The target is the tRNA threonylcarbamoyladenosine biosynthesis protein TsaE from Muribaculaceae: MNISISNIEDLPRAAAEFVAAMGDNRHFAFHAPMGAGKTTFISALCAALGSEDEASSPTFSIVNEYAVAPDAVAPGGSDKIYHFDFYRVETVEELLDMGLDDYWDSGSVCLMEWPENALGFLPDDTVDVRIEVLPDDSRMLTV

The starting design was a 63-residue minibinder: SLEEKLRKKYERYIGQVEFIIDKYEKMGEKGTIEGLMRELLLTYLYFLRQVRKIIQADKEANQ

Computed backbone of the complex, before any changes:
Amino acid sequence: MNISISNIEDLPRAAAEFVAAMGDNRHFAFHAPMGAGKTTFISALCAALGSEDEASSPTFSIVNEYAVAPDAVAPGGSDKIYHFDFYRVETVEELLDMGLDDYWDSGSVCLMEWPENALGFLPDDTVDVRIEVLPDDSRMLTV
Amino acid sequence: SLEEKLRKKYERYIGQVEFIIDKYEKMGEKGTIEGLMRELLLTYLYFLRQVRKIIQADKEANQ
């Protein structure tokens, strides 16, 4: 599945298309080069999922928790979104100390930047999402 | 399927091992043998525990 993103103003439409295609999937690893718009898309995605929180990369904290507005929580759904950034992870012990399985088993949407630093620690049902910058400076999101 | 879940977990484990090895090669003198061994051992133990969890969950779903 491919989702094109023509410009920054196209992000809400692209995020809505992503949400419509998610199905039962909750764990997403975003593979993209620096500057490709990972965090910007994740922010739009959180808004499309009903979060009122402003998303930013949790590069130092490794994980941010965002609240989903009470009226946006689907029946049986989670009221939290977890946003990970593994860029600064230096050791396996750091990953183990986080208790990542508690996040993976929470039922909440988990959005992960820089999954390359933690590949062996991702849940088995993680969906790999790739963002490519095209020659015309648009983005193609491949799932 | 159980096979698909195990294959994906195995591929990610191999990717993590390759990442750790590449990281330690780039560290030069700062990349100690002890540090490398610790990283690989912790990664391997975590992988084994995850495989055990996947197998147990599959057994329960089919019981």

The site combined a hydrophobic patch (target V92, L96 and F121), exposed backbone from N117 to T126, and several acidic residues, including E93, D101, D124 and D128. Binder helix 1 followed the exposed backbone, hydrogen bonding to it through K8, K9, R12 and Q16, while K23 reached the backbone of target E90. Binder helix 2 laid L42 and Y46 on the hydrophobic patch, set E39 against target T91 and V92, and met the acids with R38, Q50 and K53.

All structures here were predicted, and every effect on binding is a judgment from how the modelled interface scored, with nothing measured. Each mutant was compared with the parent sequence, meaning the best design up to that point.

## Mutant 1: E39R

The calculation strongly disfavored E39R, in helix 2. The original glutamate rested against target T91 and V92 and hydrogen bonded to the V92 backbone, whereas the arginine mutant could not be placed reliably. A carboxylate can accept a hydrogen bond from a backbone NH and arginine cannot, which may explain why a positive charge did so poorly even on an acidic surface.

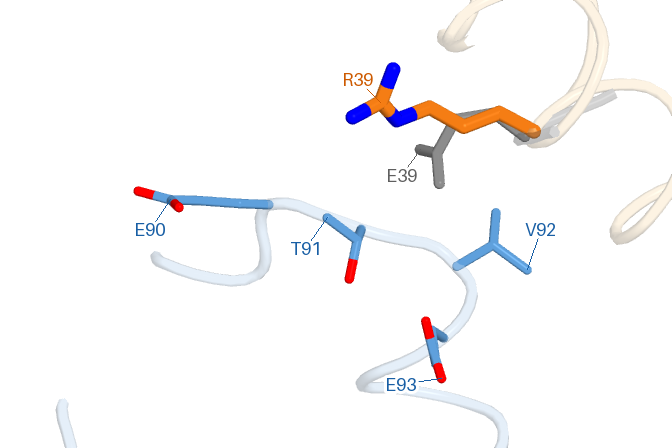
E39R laid onto the earlier pose near target E90, T91, V92 and E93, with the old side chain gray, the new one orange and target residues blue. Each close-up shows one of several predicted models, with close polar atoms joined by dashes; only those that persist from model to model count as bonds in the text.

## Mutant 2: E39H

E39H was inferior by the score. No dependable pose emerged to show whether the contacts with target T91 and V92 survived. Histidine can accept a hydrogen bond, but its mostly neutral ring is probably a poor stand-in for the reach and charge of glutamate.

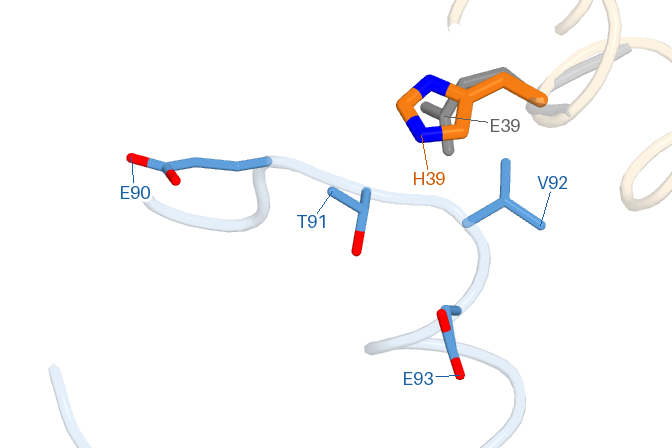
E39H superimposed on the earlier pose, beside target E90 through E93.

## Mutant 3: K5Y

With K5Y, near the start of helix 1, the score was essentially unchanged, and the replacement was not kept. Lysine had only grazed target D124, and tyrosine found no consistent partner. The position seems too peripheral for either side chain to matter much.

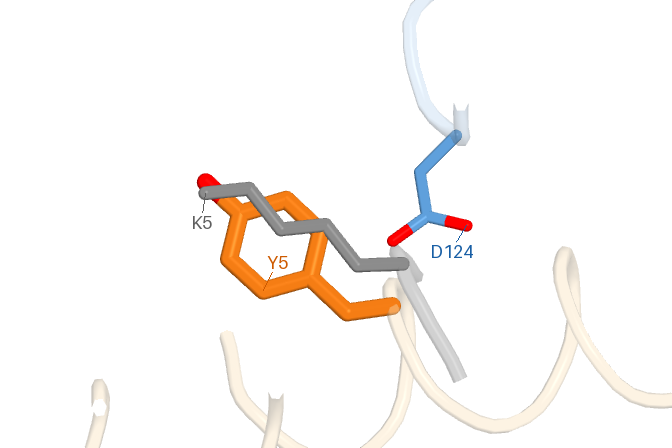
K5Y shown with target D124.

## Mutant 4: F19M

The calculation had no real preference for F19M, so the parent sequence stayed as it was. Phenylalanine on helix 1 lay against target N117, and methionine did the same, suggesting that this contact does not need an aromatic ring. Binder I54 also picked up a contact with target D124, without evident benefit.

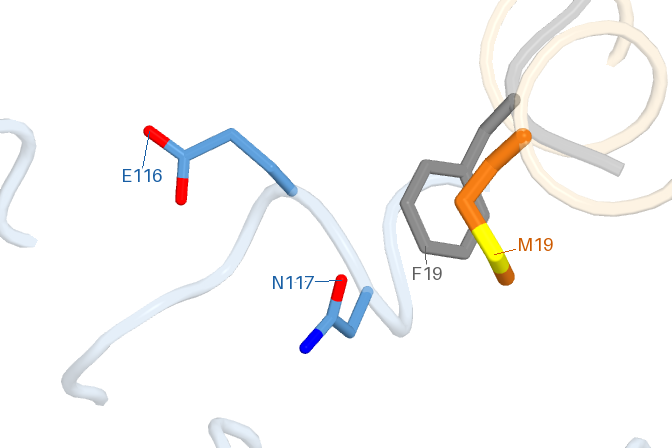
F19M beside target E116 and N117.

## Mutant 5: K9R

K9R was favored by the calculation and became part of the parent sequence. Lysine at this helix 1 position had hydrogen bonded to the backbone of target L122 and leaned on D124. Arginine kept the L122 bond, added one to the G120 backbone and formed a salt bridge with D124. Its broad guanidinium group can donate in several directions, which plausibly let it hold the loop backbone and the acid together. The contact between binder I54 and target D124 appeared here too, though it had not helped F19M.

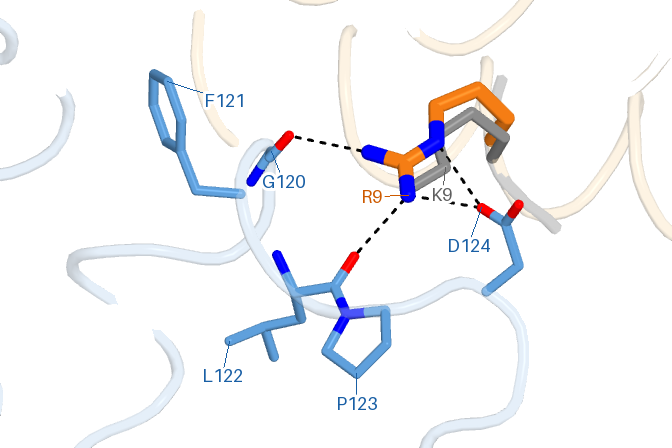
K9R with the target loop from G120 to D124.

## Mutant 6: R9K/Y46M

The pair R9K/Y46M was far inferior by the score. In the parent sequence, R9 held the target loop, while Y46 on helix 2 covered target L96, G120 and F121 and hydrogen bonded to D101. The mutant had no trustworthy pose. Since R9K simply restored the starting residue, which had supported a defined interface, the loss of the pose points to Y46M. Methionine offers neither a flat ring nor a hydroxyl.

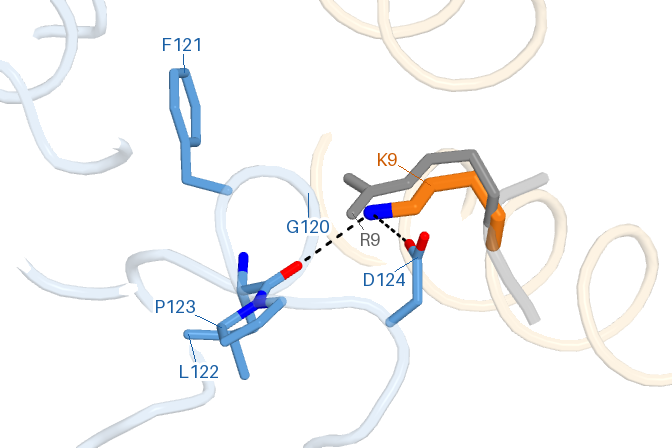
The R9K replacement, with target G120 through D124.

## Mutant 7: R9N/Q16L

R9N/Q16L, both in helix 1, was heavily disfavored. Binder Q16 had nestled against target A118, G120 and F121 while hydrogen bonding to the backbone of N117, L119 and G120. Leucine has no polar group for that job, and asparagine lacks the length and charge with which R9 engaged target D124. The complex was too uncertain to interpret, and the blame cannot be divided between the replacements.

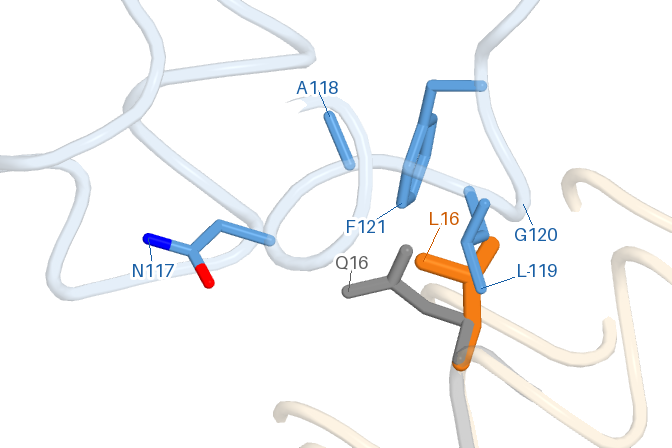
Q16L overlaid on the earlier pose, with target N117 through F121.

## Mutant 8: Y46L

By the score, Y46L was much inferior to the parent sequence. Tyrosine had spanned target L96, G120 and F121 and reached D101, but with leucine the binder had no settled position. Hydrophobicity alone appears insufficient here, probably because a shorter, branched side chain can neither cover the same surface nor bond to the aspartate.

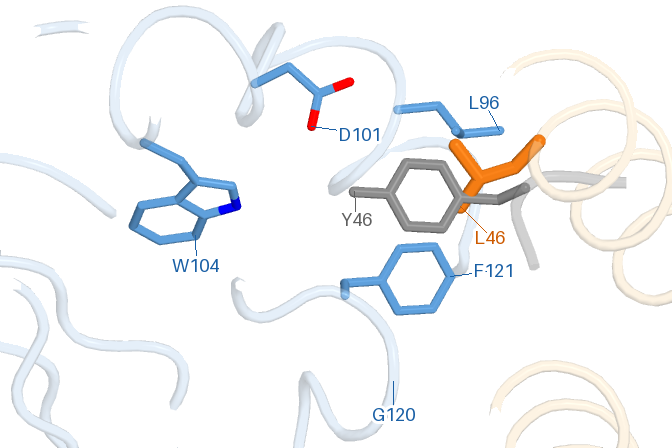
Y46L among target L96, D101, W104, G120 and F121.

## Mutant 9: Y46F

The calculation disfavored Y46F, though less severely than the leucine replacement. Phenylalanine stayed against target L96 but lost the D101 hydrogen bond and the packing on G120 and F121. A new bond from binder R12 to the target L122 backbone did not make up for this. The ring may be enough to preserve a pose, with the hydroxyl anchoring it where it covers the whole patch.

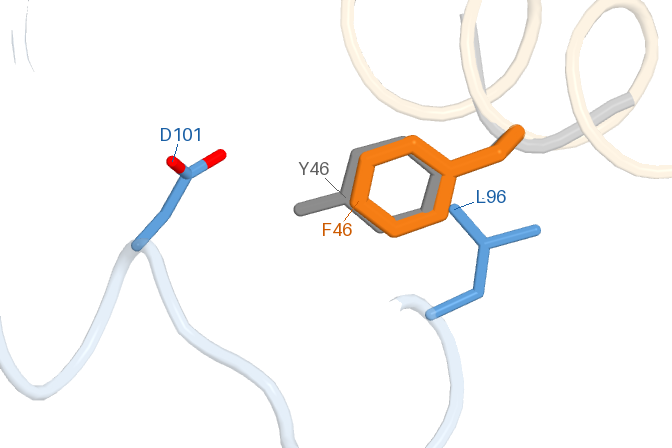
Y46F near target L96 and D101, with the old binder laid onto the new pose.

## Mutant 10: E39H

E39H, now made in the parent sequence carrying R9, was strongly disfavored. Once again, the glutamate's hold on target T91 and V92 gave way to an unreliable pose. The extra contacts of R9 on helix 1 apparently could not compensate for losing this anchor on helix 2.

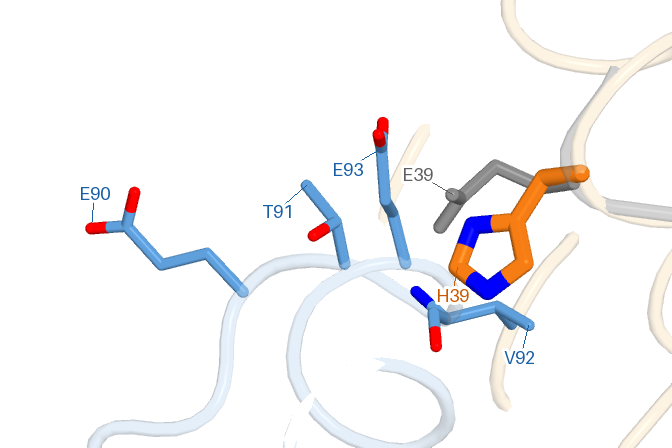
E39H placed on the earlier pose, with target E90, T91, V92 and E93.

## Mutant 11: R9E

The charge reversal R9E was far inferior by the score. Arginine had bonded to the backbone of target G120 and L122 and paired with D124, while the glutamate mutant yielded no credible arrangement. A carboxylate cannot donate to backbone carbonyls and would be expected to repel D124. That fits the computed order at this position: arginine, then lysine, then glutamate.

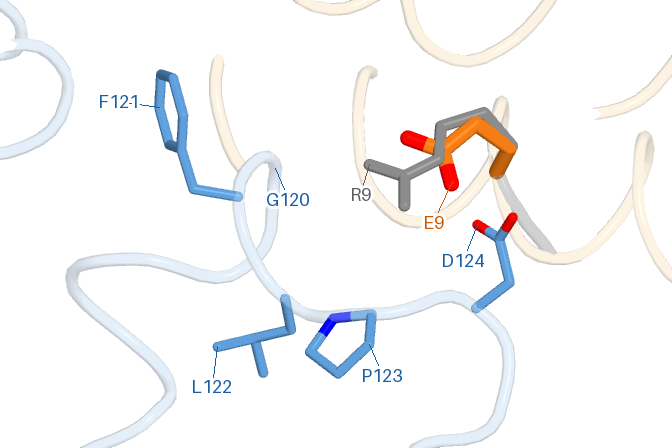
R9E superimposed on the earlier pose, alongside target G120 through D124.

## Mutant 12: F19Y

F19Y came out about level with the parent sequence and was not carried forward. Tyrosine retained the packing on target N117 and added a hydrogen bond to it. Such a bond may gain little if it merely replaces bonds to water, so an extra contact in a model need not mean a better design.

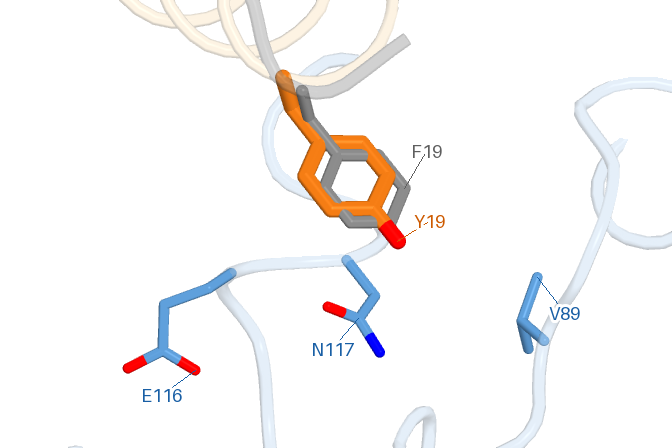
F19Y with target V89, E116 and N117.

## Mutant 13: Q16N

The calculation disfavored Q16N by a wide margin. Glutamine had reached the backbone of target N117, L119 and G120, and the mutant could not be positioned with any confidence. Asparagine carries the same amide on a chain one methylene shorter, so reach is the likely problem. Backbone partners have little freedom to move toward a shortened side chain.

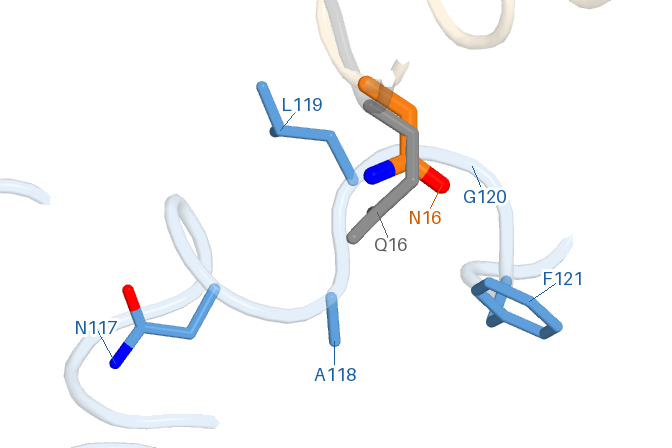
Q16N beside target N117, A118, L119, G120 and F121.

## Mutant 14: R12K

R12K, in helix 1, proved inferior by the score. Arginine had lain against target L119 and hydrogen bonded to the backbone of P123 and T126, whereas lysine only brushed G120, L122, P123 and D124. Binder Q16 also lost its bond to the target N117 backbone and its packing on A118, and binder I54 lost contact with target D124. Positive charge was evidently not enough, and the lack of a firm seat on the loop, including L119, may explain the decline.

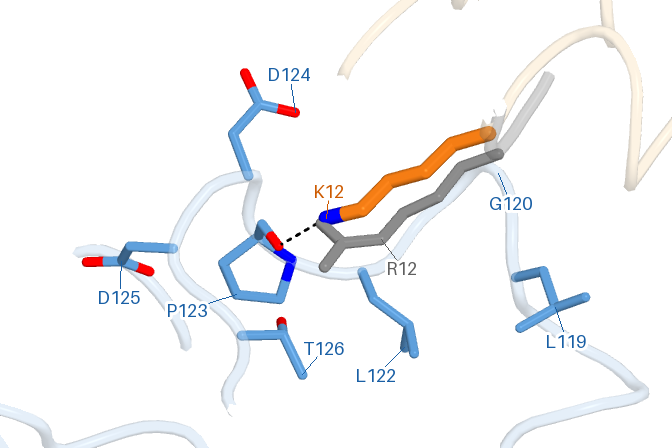
R12K with target L119, G120 and L122 through T126.

## Mutant 15: K23Y

K23Y was sharply disfavored by the calculation. Lysine, late in helix 1, had rested on target E90 and hydrogen bonded to its backbone, and the tyrosine mutant gave no reliable pose. A slender, flexible cation probably suits this acidic edge better than a bulky neutral ring, although one replacement cannot separate charge from shape.

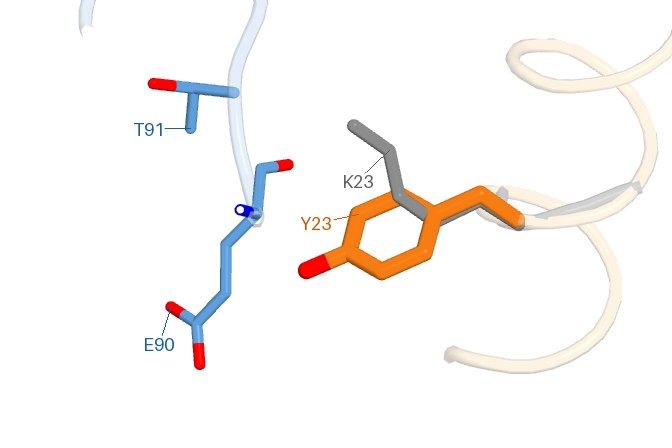
K23Y laid over the earlier pose, next to target E90 and T91.

## Mutant 16: E39K

The score marked E39K as greatly inferior. As with arginine and histidine, the prediction no longer settled on a pose once the glutamate facing target T91 and V92 was gone. All these replacements are consistent with a need for a well-placed, negatively charged acceptor at the V92 backbone, despite the neighboring target acids.

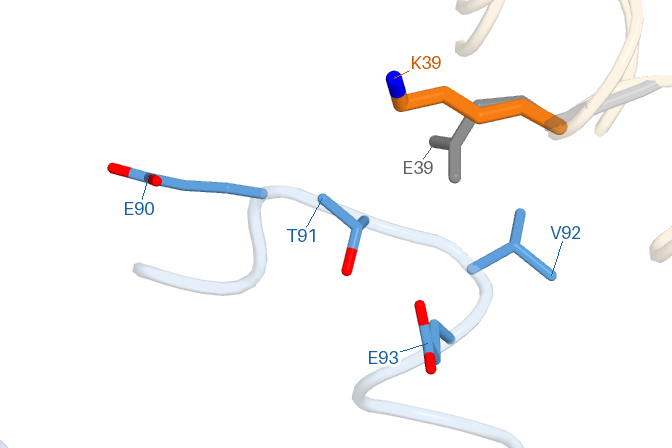
E39K overlaid on the earlier pose, near target E90 through E93.

## Mutant 17: R12S/L42F

Together, R12S/L42F were disfavored. Binder R12 had contacted target L119, P123 and T126, and L42 on helix 2 had sat on target V92 and L96. The mutant's placement was too doubtful to assign new contacts. Serine may be too small to cover L119, or phenylalanine too large for the space leucine filled, but neither replacement was tested alone.

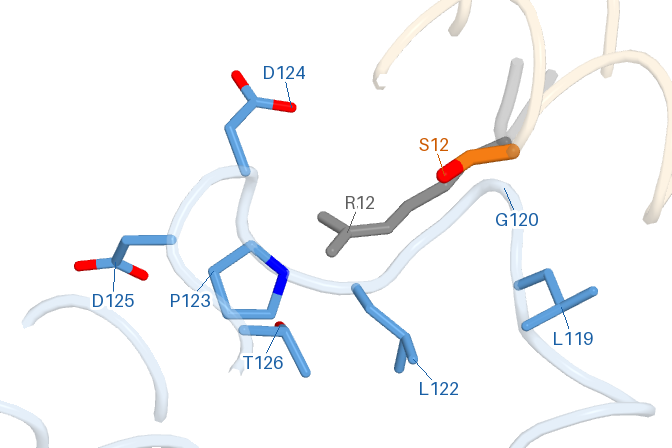
The R12S replacement, with target L119, G120 and L122 through T126.

## Mutant 18: G15A

G15A was superior by the score and joined K9R in the parent sequence. Glycine, in the middle of helix 1, had scarcely reached target L119, while alanine packed against it. The added methyl group probably filled a small hydrophobic gap. Alanine also has a higher helix propensity than glycine, which could help steady the turn carrying binder Q16.

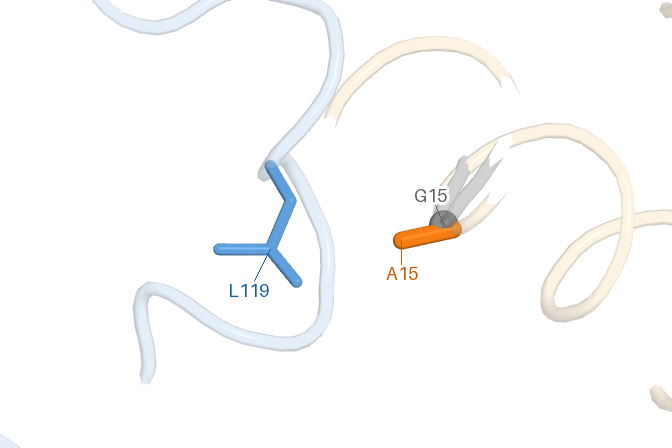
G15A next to target L119.

## Mutant 19: R12L/F19H

The calculation favored R12L/F19H, and both replacements were kept. Leucine gave up the arginine's bond to the target P123 backbone and its salt bridge with D128, but it stayed on L119 and gained a main-chain hydrogen bond to the G120 backbone. Binder K8 now paired with target D128 and lay against D124. Histidine contacted target N117 as phenylalanine had, while binder Q16 lost its bond to the N117 backbone.

One reading is that leucine supplied the packing on L119 that lysine had lacked, while K8 took over the charge pairing. The contacts changed more at position 12, but neither replacement was tried separately, so the gain belongs to the pair.

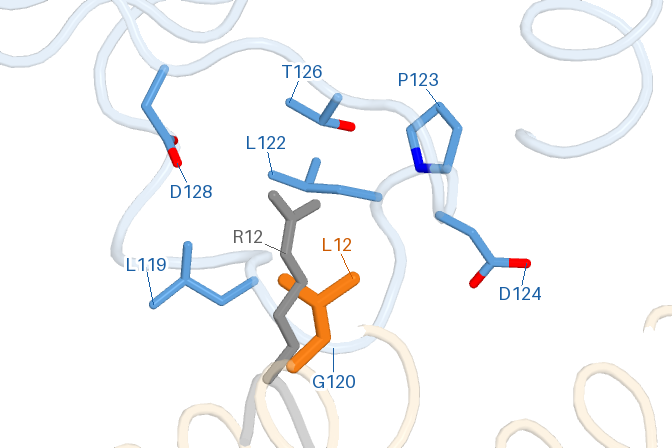
R12L with target L119, G120, L122, P123, D124, T126 and D128.

## The resulting design

The best design carried K9R/R12L/G15A/F19H: SLEEKLRKRYELYIAQVEHIIDKYEKMGEKGTIEGLMRELLLTYLYFLRQVRKIIQADKEANQ

It was far superior to the starting design by the score, and its interface was predicted with confidence.

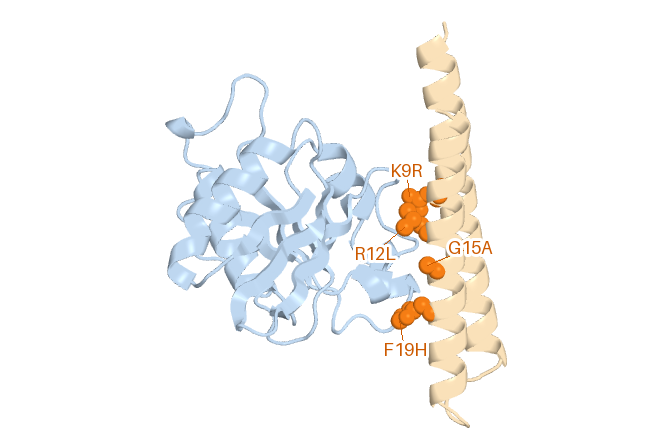
The whole final complex, with the target pale blue, the binder pale orange and side chains that differ from the start as orange spheres.

## What this target wants from a binder

On helix 1, the predictions favor long polar side chains that reach exposed target backbone. These are glutamine at binder position 16 for target L119 and G120, arginine at 9 for G120, L122 and the charge of D124, and lysine at 23 for E90. They also favor nonpolar cover for target L119, supplied by binder A15 and L12, the latter tested only alongside H19. Position 19 appears tolerant, since every side chain tried there stayed against target N117.

On helix 2, the predictions favor glutamate at 39 for the target V92 backbone and tyrosine at 46, with its ring on target L96 and F121 and its hydroxyl at D101. In the final model, binder I20 and L42 add hydrophobic packing, R38 pairs with target E93, and Q50 and K53 engage target D101, although none of these was tested individually.

The changes to avoid, going by the calculation, are basic residues or histidine at binder position 39, an acid at 9, a shorter amide at 16, lysine at 12, tyrosine at 23, and loss of the ring or hydroxyl at 46. Even the conservative replacements Q16N, R12K and Y46F lowered predicted binding, which suggests that exact reach and hydrogen bonding geometry count for more here than general chemical similarity.